Target, rice ubiquitin-like protein ATG12: MAAVAAEQKKVVVHFRSTGNAPQLKQSKFKIGGNEKFLKIIDFLRRQIHQDTVFLYVNSAFSPNPDELIIDLYNNFGIDGQLVVNYASSMAWG

Starting antibody Fv, numbered sequentially along each chain: VH: QVQLVQSGAEVKKPGASVKVSCKASGYTSNNAINHWVRQAPGQGLEWMGRIIHQDGYTKYAPRLQDRVTMTRDTSTSTVYMELSSLRSEDTAVYYCARKEVLVNEVYWGQGTTVTVSS VL: DVVMTQSPLSLPVTLGQPASISCKSSQSLLDSNGNTLLHWFQQRPGQSPRRLIYKVSNRASGVPDRFSGSGSGTDFTLKISRVEAEDVGVYYCMQSAQSPDTFGQGTRLEIK

Modelled complex:
């Protein structure tokens, strides 16, 4: 019962643009803790209309797409938020 | 530094498939873009497509997109290119190129010769 | 597809002399962020290609400063200020502004 309740928890994900990546008009979203990081990658790619986007936490950690949002929050979250940085990369520089 | 080592030369008959591997070693990351570029004998370079290493997102050249599949394995830092329904004009050297995003460096594999003959 | 046209296709050069290679694109190579996505690659005999110049004028790591790139719009140039024996090979321009990425035909640089 406690495990089921924890799986329903939502996490506030705060997207921050770095470098020349497009900024979002709305940068904070509630995402289910049981969602995979891949869902956040796909969401961001659609929002900024760019294929070559890279997401990372802290300064350079690039999470595996199969990681759960709640696990990332437990390891890297601060003040109820998981900050996810994103950047666009040129395919050849 | 990063080194890319590709799988060995292949000889195939028309209609077969080939799967070429490209293994990265050294200071690699999941923040990488892998390209495949081929070169027919005596010809120039042709871009085939790319795969985003972090999540496996692909983009293919339209004239190949119904025959090419690119995949990756993040645990081994390896990417694969599979080309199906081979034709004689697919005879080429196949190169992988890997851009490590954070350092903006592009590394190249040694090339894999694929020969398609009857 | 964006057509990339190089000239000359064959470029014999005396050691120590300058060399210049032209590349023209069939359309603009500007992206939505104002970057011009034109790149130059070198392929020495029997070797894999390597990136020389990215985004018109930025030298890749380890590329000597005798190589320089310039241009805008649809007209681009690669220059070698003093050709050395190790510069023998084929030079390709390539655009990544529109899918698919496309290469020029190549320019074969030889020492005469």
């Amino acid at each position: 019962m406690a495990a089921v309740a924890a799986e329903q928890k939502k996490v506030v994900v705060h997207f921050r643009s770095t470098g020349n990546a497009p900024q979002l008009k709305q940068s904070k979203f509630k995402i289910g803790g049981n969602e995979k990081f891949l869902k956040i990658i796909d969401f961001l790619r659609r929002q900024i209309h760019q294929d070559t986007v890279f997401l990372y936490v802290n300064s350079a950690f690039s999470p595996n797409p199969d990681e759960l949002i709640i696990d990332l929050y437990n390891n890297f979250g601060i003040d109820g938020q998981l900050v996810v940085n994103y950047a666009s990369s040129m395919a050849w520089g | 530094q990063v080194q890319l080592v590709q799988s060995g030369a292949e000889v195939k008959k028309p209609g077969a498939s080939v799967k070429v591997s490209c293994k990265a070693s050294g200071y690699t990351s999941n923040n990488a873009i892998n390209h495949w570029v081929r070169q027919a004998p005596g010809q120039g370079l042709e871009w085939m497509g790319r795969i985003i290493h972090q999540d496996g997102y692909t983009k293919y050249a339209p004239r190949l997109q119904d025959r090419v599949t690119m995949t990756r394995d993040t645990s081994t830092s390896t990417v694969y290119m599979e080309l199906s329904s081979l034709r004689s004009e697919d005879t080429a050297v196949y190169y992988c190129a890997r851009k490590e995003v954070l350092v903006n460096e592009v590394y190249w594999g040694q090339g894999t010769t694929v020969t398609v003959s009857s | 597809d964006v057509v990339m046209t190089q000239s000359p296709l064959s470029l014999p050069v005396t050691l120590g002399q300058p060399a210049s290679i032209s590349c023209k694109s069939s359309q603009s190579l500007l992206d939505s962020n104002g970057n011009t996505l034109l790149h130059w690659f070198q392929q020495r005999p029997g070797q894999s290609p390597r990136r020389l110049i990215y985004k018109v004028s930025n030298r890749a790591s380890g590329v000597p400063d005798r190589f320089s790139g310039s241009g805008s719009g649809t007209d681009f140039t690669l220059k070698i200020s003093r050709v050395e024996a190790e510069d023998v090979g084929v030079y390709y321009c390539m655009q990544s502004a529109q899918s698919p990425d496309t290469f020029g035909q190549g320019t074969r640089l030889e020492i005469k």

All structures and binding outcomes described here were computed predictions, not measurements.

## Round 1: VH I33->E

VH I33, in CDR-H1, lay against target T52 and F54. With glutamate there, the design scored slightly below the starting sequence, which remained the parent sequence. The new side chain hydrogen-bonded to target S89 and the W92 backbone, which apparently did not make up for the lost nonpolar contact.

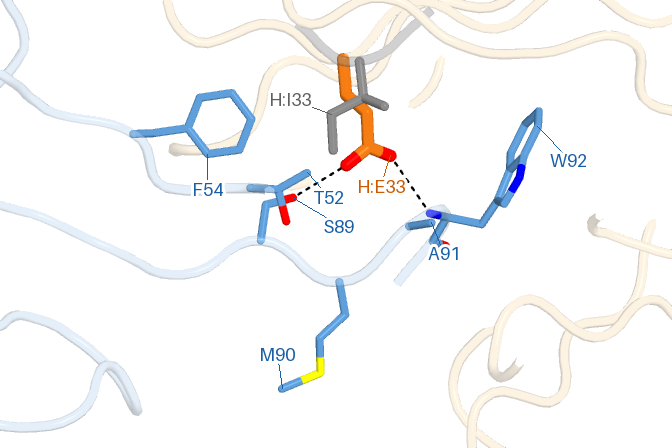
VH I33->E near target T52, F54, S89 and W92, with the old side chain gray, the new one orange and target residues blue. Here and below, any dashes link polar atoms that lie close in one sampled model; the text goes by what most predictions agree on, which may be fewer bonds.

## Round 2: VH Y57->L

In CDR-H2, VH Y57 touched target R45 and hydrogen-bonded to D51. Leucine gave a slightly better predicted binder and was carried forward. It retained only nonpolar contact with target D51, and VH K59 lost its salt bridge there. The gain may have arisen elsewhere, as where VH L102 met target Y56.

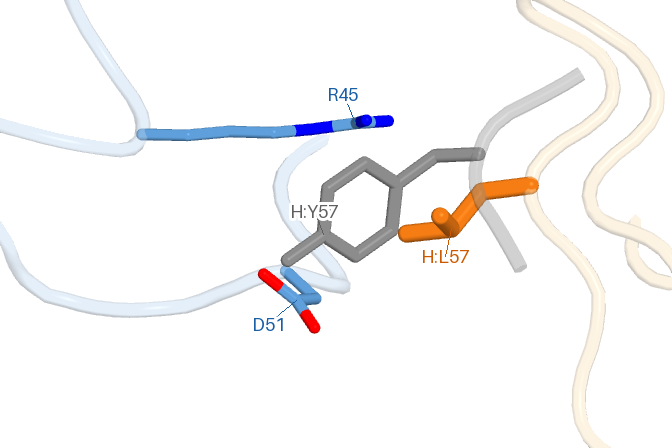
VH Y57->L beside target R45 and D51.

## Round 3: VH I52->H

VH I52, in CDR-H2, rested on target F54. Histidine scored level with the parent sequence and was not kept. It preserved that contact and hydrogen-bonded to target R45, a gain perhaps offset by the cost of burying a polar ring.

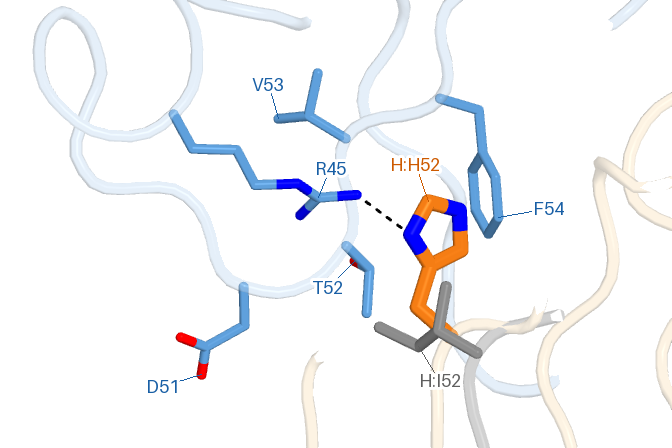
VH I52->H with target R45, D51, T52 and F54.

## Round 4: VH V101->A

VH V101, in CDR-H3, contacted target F54 and S89. Shortening it to alanine was predicted to be harmless, but the change was not adopted. Alanine still reached target F54, suggesting that packing against S89 was dispensable.

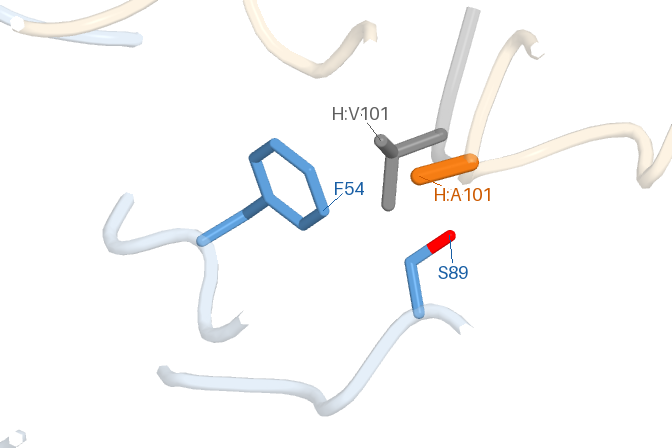
VH V101->A beside target F54 and S89.

## Round 5: VH K99->W

VH K99, in CDR-H3, donated hydrogen bonds to target S89 and the M90 backbone. The tryptophan variant was a poorer predicted binder and was dropped. Its ring spread over target F54, S89 and A91 through G93, while VH H35 and VH I52 lost contacts, possibly through crowding.

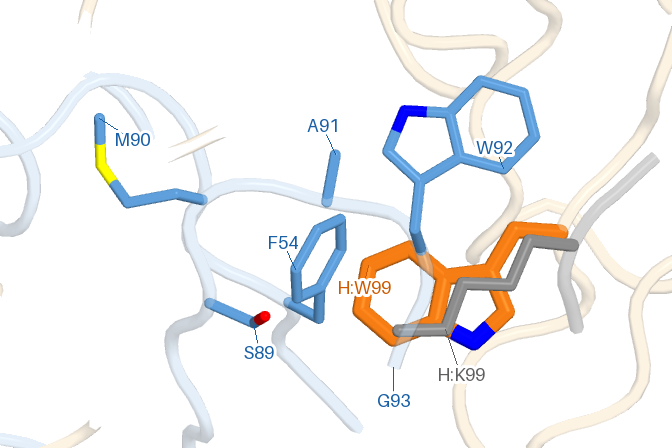
VH K99->W among target F54 and S89 through G93.

## Round 6: VH I33->E

This change recurred with VH L57 in place, when VH I33 touched only target F54. It scored about the same as the parent sequence, and isoleucine stayed. Glutamate hydrogen-bonded to target S89 and this time held on to F54, which may explain why the slight penalty disappeared.

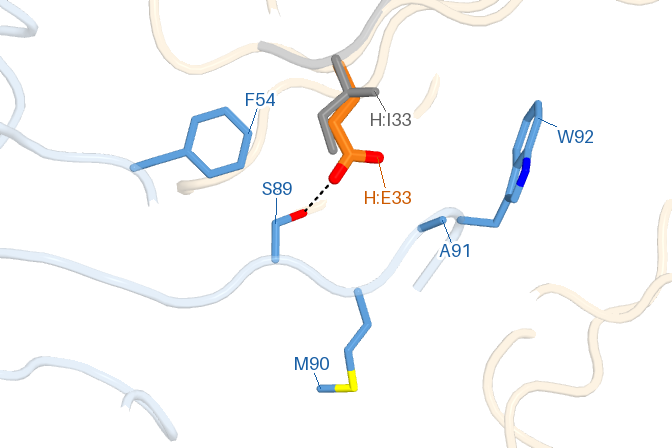
VH I33->E with target F54, S89 and A91.

## Round 7: VH N31->L

VH N31, in CDR-H1, sat against target F54 and hydrogen-bonded to S62. Leucine was predicted to be helpful and entered the parent sequence. It gave up the hydrogen bond but touched target Y56 as well as F54 and S62. This largely aromatic patch probably suited a hydrocarbon better than an amide.

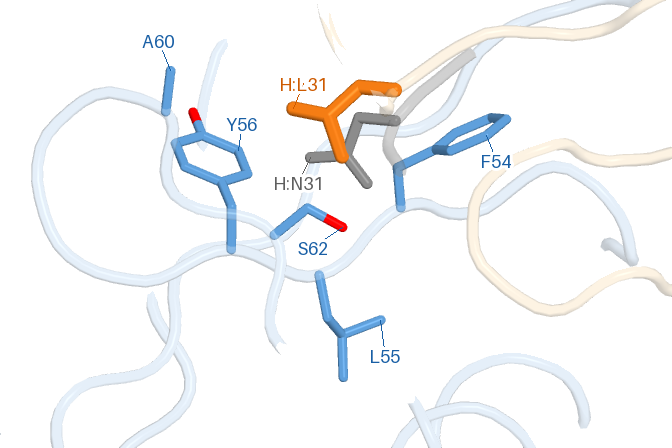
VH N31->L facing target F54, Y56 and S62.

## Round 8: VH V101->S

Serine replaced VH V101, which adjoined target F54 and S89. The variant scored below the parent sequence and was discarded. Serine still touched target F54 and hydrogen-bonded to S89, but VH K99 lost its own bond to that residue. Since alanine had been tolerated, the hydroxyl was a likelier cause than the smaller size.

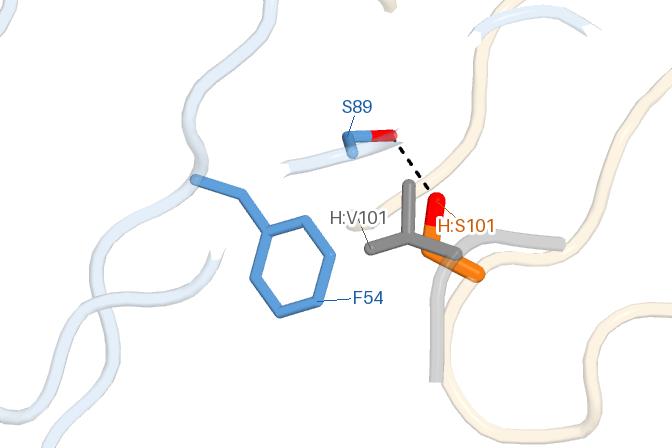
VH V101->S beside target F54 and S89.

## Round 9: VL K55->Y

VL K55, in CDR-L2, bordered target M90 and G93. Tyrosine made neither a better nor a poorer predicted binder and was not retained. It met the same residues, suggesting that the positive charge mattered little here.

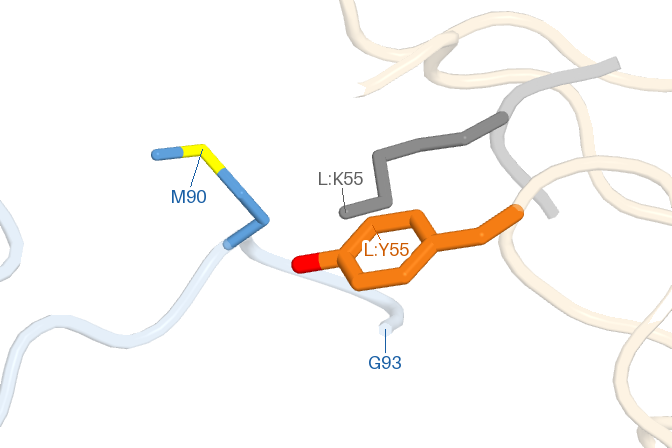
VL K55->Y next to target M90 and G93.

## Round 10: VH H35->Y

VH H35, in CDR-H1, contacted target A91 and W92 and hydrogen-bonded to the A91 backbone. Tyrosine was predicted to be harmless, though histidine remained. The hydrogen bond moved to the target W92 backbone while the packing persisted, apparently an even trade.

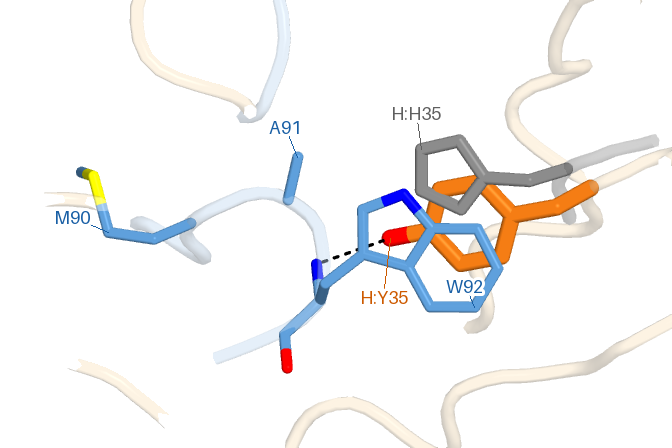
VH H35->Y with target A91 and W92.

## Round 11: VH D55->E

VH D55, in CDR-H2, formed a salt bridge with target R45 and touched L38 and P65, close to the like-charged D42. Glutamate was predicted to be harmful and was rejected. The bridge survived, but contact with target P65 was lost and VH L57 left target D51. The longer acid probably fitted less well.

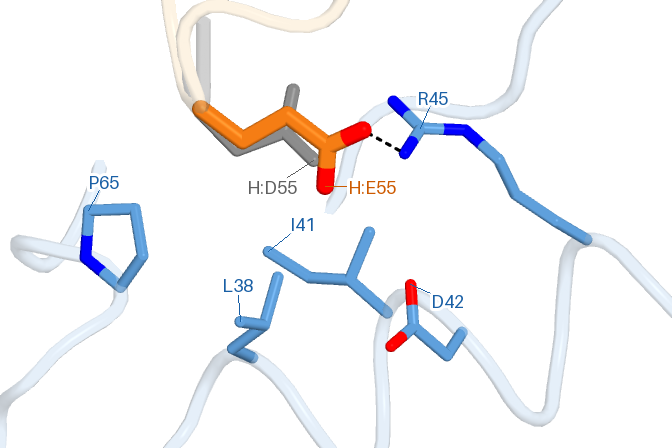
VH D55->E among target L38, D42, R45 and P65.

## Round 12: VH N30->F

VH N30, in CDR-H1, only grazed target S62. Phenylalanine yielded a poorer predicted binder and was set aside. Its ring reached target P63, N64 and P65, but VH L31 lost target Y56, and VH I33 and VH I52 lost target T52. The added contact may have pulled the loops out of position.

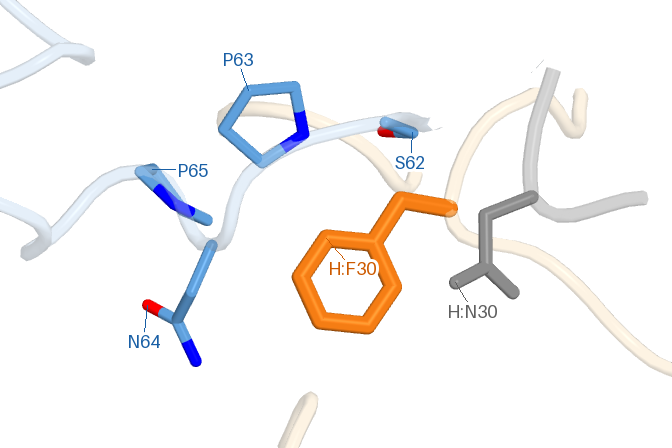
VH N30->F alongside target S62 through P65.

## Round 13: VH N30->H

Histidine was next placed at VH N30, on the fringe of target S62. The design scored on a par with the parent sequence, which stood. Histidine likewise only brushed that serine, consistent with a peripheral position.

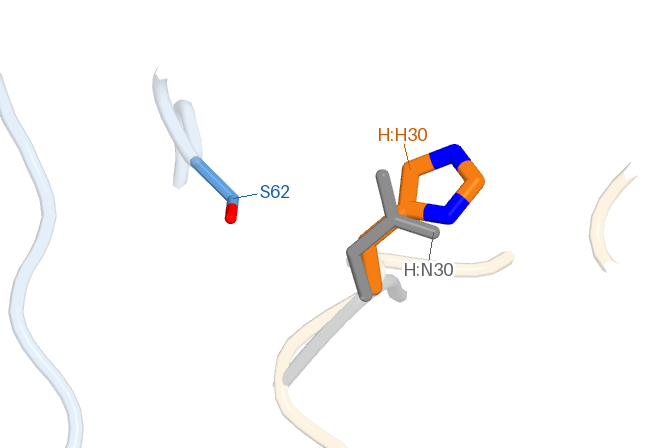
VH N30->H near target S62.

## Round 14: VH L31->V

VH L31 spanned target F54, Y56 and S62. Valine scored below the parent sequence, so leucine stayed. The smaller side chain touched only target F54 and was probably too short to cover the patch.

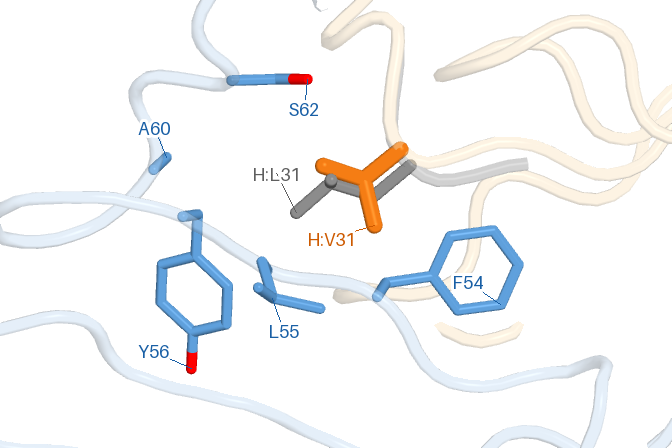
VH L31->V facing target F54, Y56 and S62.

## Round 15: VH K99->I

Isoleucine replaced VH K99, the hydrogen-bond partner of target S89 and the M90 backbone. The result was a better predicted binder and became the parent sequence. Isoleucine forfeited those bonds and settled against target W92, while VL L37 gained target M90. A compact hydrophobic residue seemingly lined this site without the crowding inferred for tryptophan.

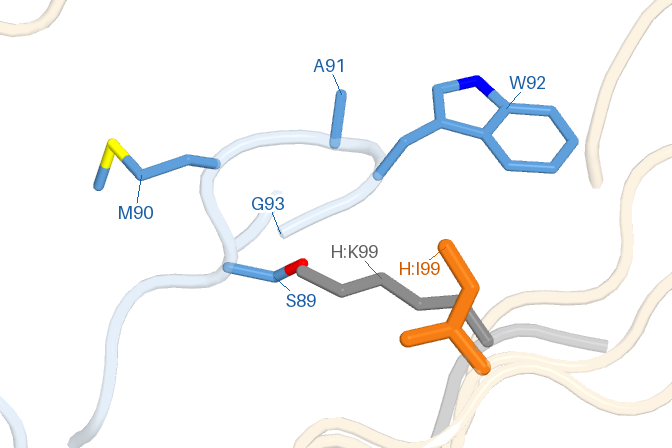
VH K99->I with target S89, M90 and W92.

## Round 16: VL H39->L

VL H39, in CDR-L1, abutted target W92. Leucine scored above the parent sequence and was kept. It touched the same tryptophan, and VH H35 recovered a hydrogen bond to the target A91 backbone that had been lost in the previous round. A less polar pocket probably seated the indole ring better.

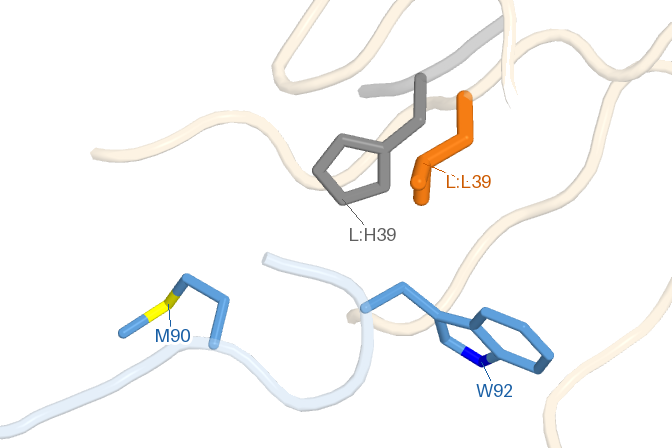
VL H39->L beside target M90 and W92.

## Round 17: VH L31->F

VH L31 now covered target F54, Y56, A60 and S62. The change to phenylalanine was predicted to be harmful and was not adopted. The ring kept all but target A60, while VH L102 lost target Y56 and A60, suggesting that the extra bulk displaced a neighbor.

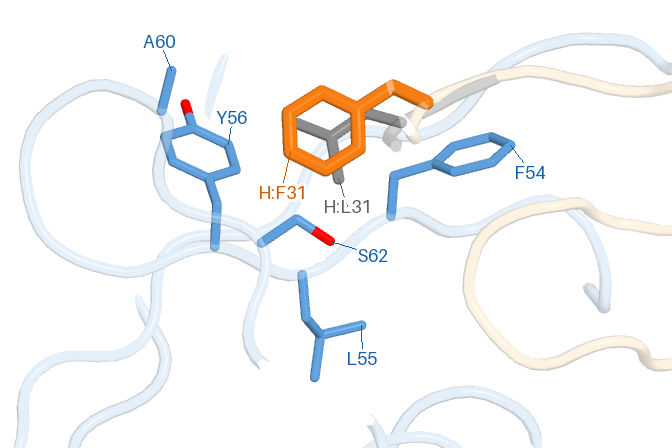
VH L31->F facing target F54, Y56, A60 and S62.

## Round 18: VH D55->E

Glutamate again replaced VH D55, which still paired with target R45 and touched L38 and P65. The variant scored far below the parent sequence and was discarded. It kept the salt bridge and no longer lay near target D42, but lost L38 and P65. Side-chain length thus appeared to matter even with the charge conserved.

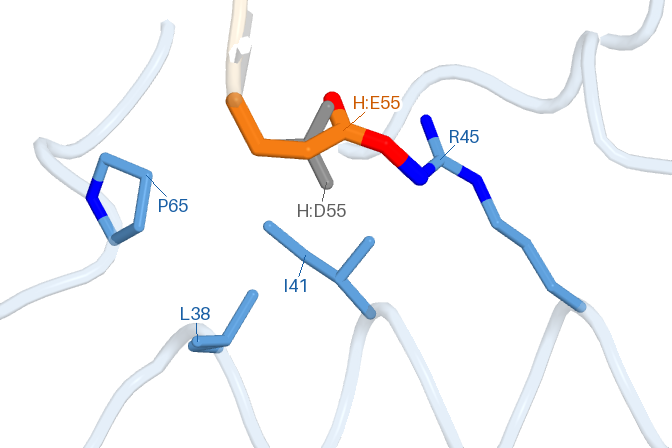
VH D55->E among target L38, R45 and P65.

## The resulting design

The best design combined VH N31->L, VH Y57->L, VH K99->I and VL H39->L, and was a far better predicted binder than the starting Fv, with a confidently modelled interface.

Final sequence: VH: QVQLVQSGAEVKKPGASVKVSCKASGYTSNLAINHWVRQAPGQGLEWMGRIIHQDGLTKYAPRLQDRVTMTRDTSTSTVYMELSSLRSEDTAVYYCARIEVLVNEVYWGQGTTVTVSS VL: DVVMTQSPLSLPVTLGQPASISCKSSQSLLDSNGNTLLLWFQQRPGQSPRRLIYKVSNRASGVPDRFSGSGSGTDFTLKISRVEAEDVGVYYCMQSAQSPDTFGQGTRLEIK

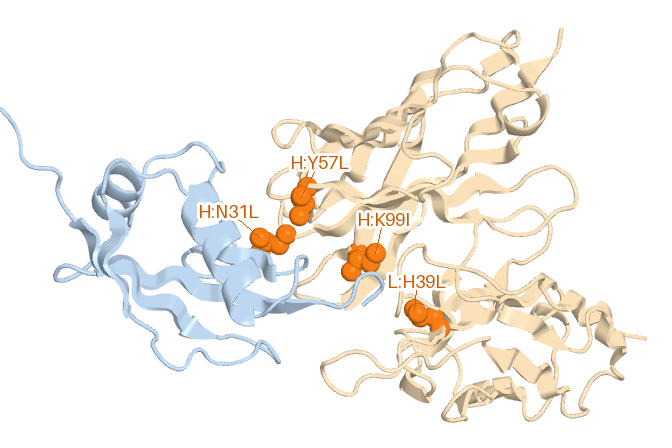
The final complex, with the target pale blue, the binder pale orange and side chains that differ from the start as orange spheres.

The predictions favored a largely hydrophobic pocket between the chains for target W92. Aliphatic VH I99 and VL L39 lined it alongside VH V37, VH W108, VL F41 and VL M94, while VL D101 and VL R51 supplied hydrogen bonds. On the patch around target F54 and Y56, they favored leucine at VH 31 over asparagine, valine or phenylalanine, with nonpolar VH I33, VH I52 and VH V101 also covering target F54. Near target R45, they preferred the short acid VH D55 and, slightly, leucine over tyrosine at VH 57.

The predictions argued against large aromatic rings at VH 30, 31 and 99, serine at VH 101 and glutamate at VH 55. Overall, they rewarded nonpolar side chains of matching size, whereas added hydrogen bonds or broader contact alone did not ensure a better predicted binder.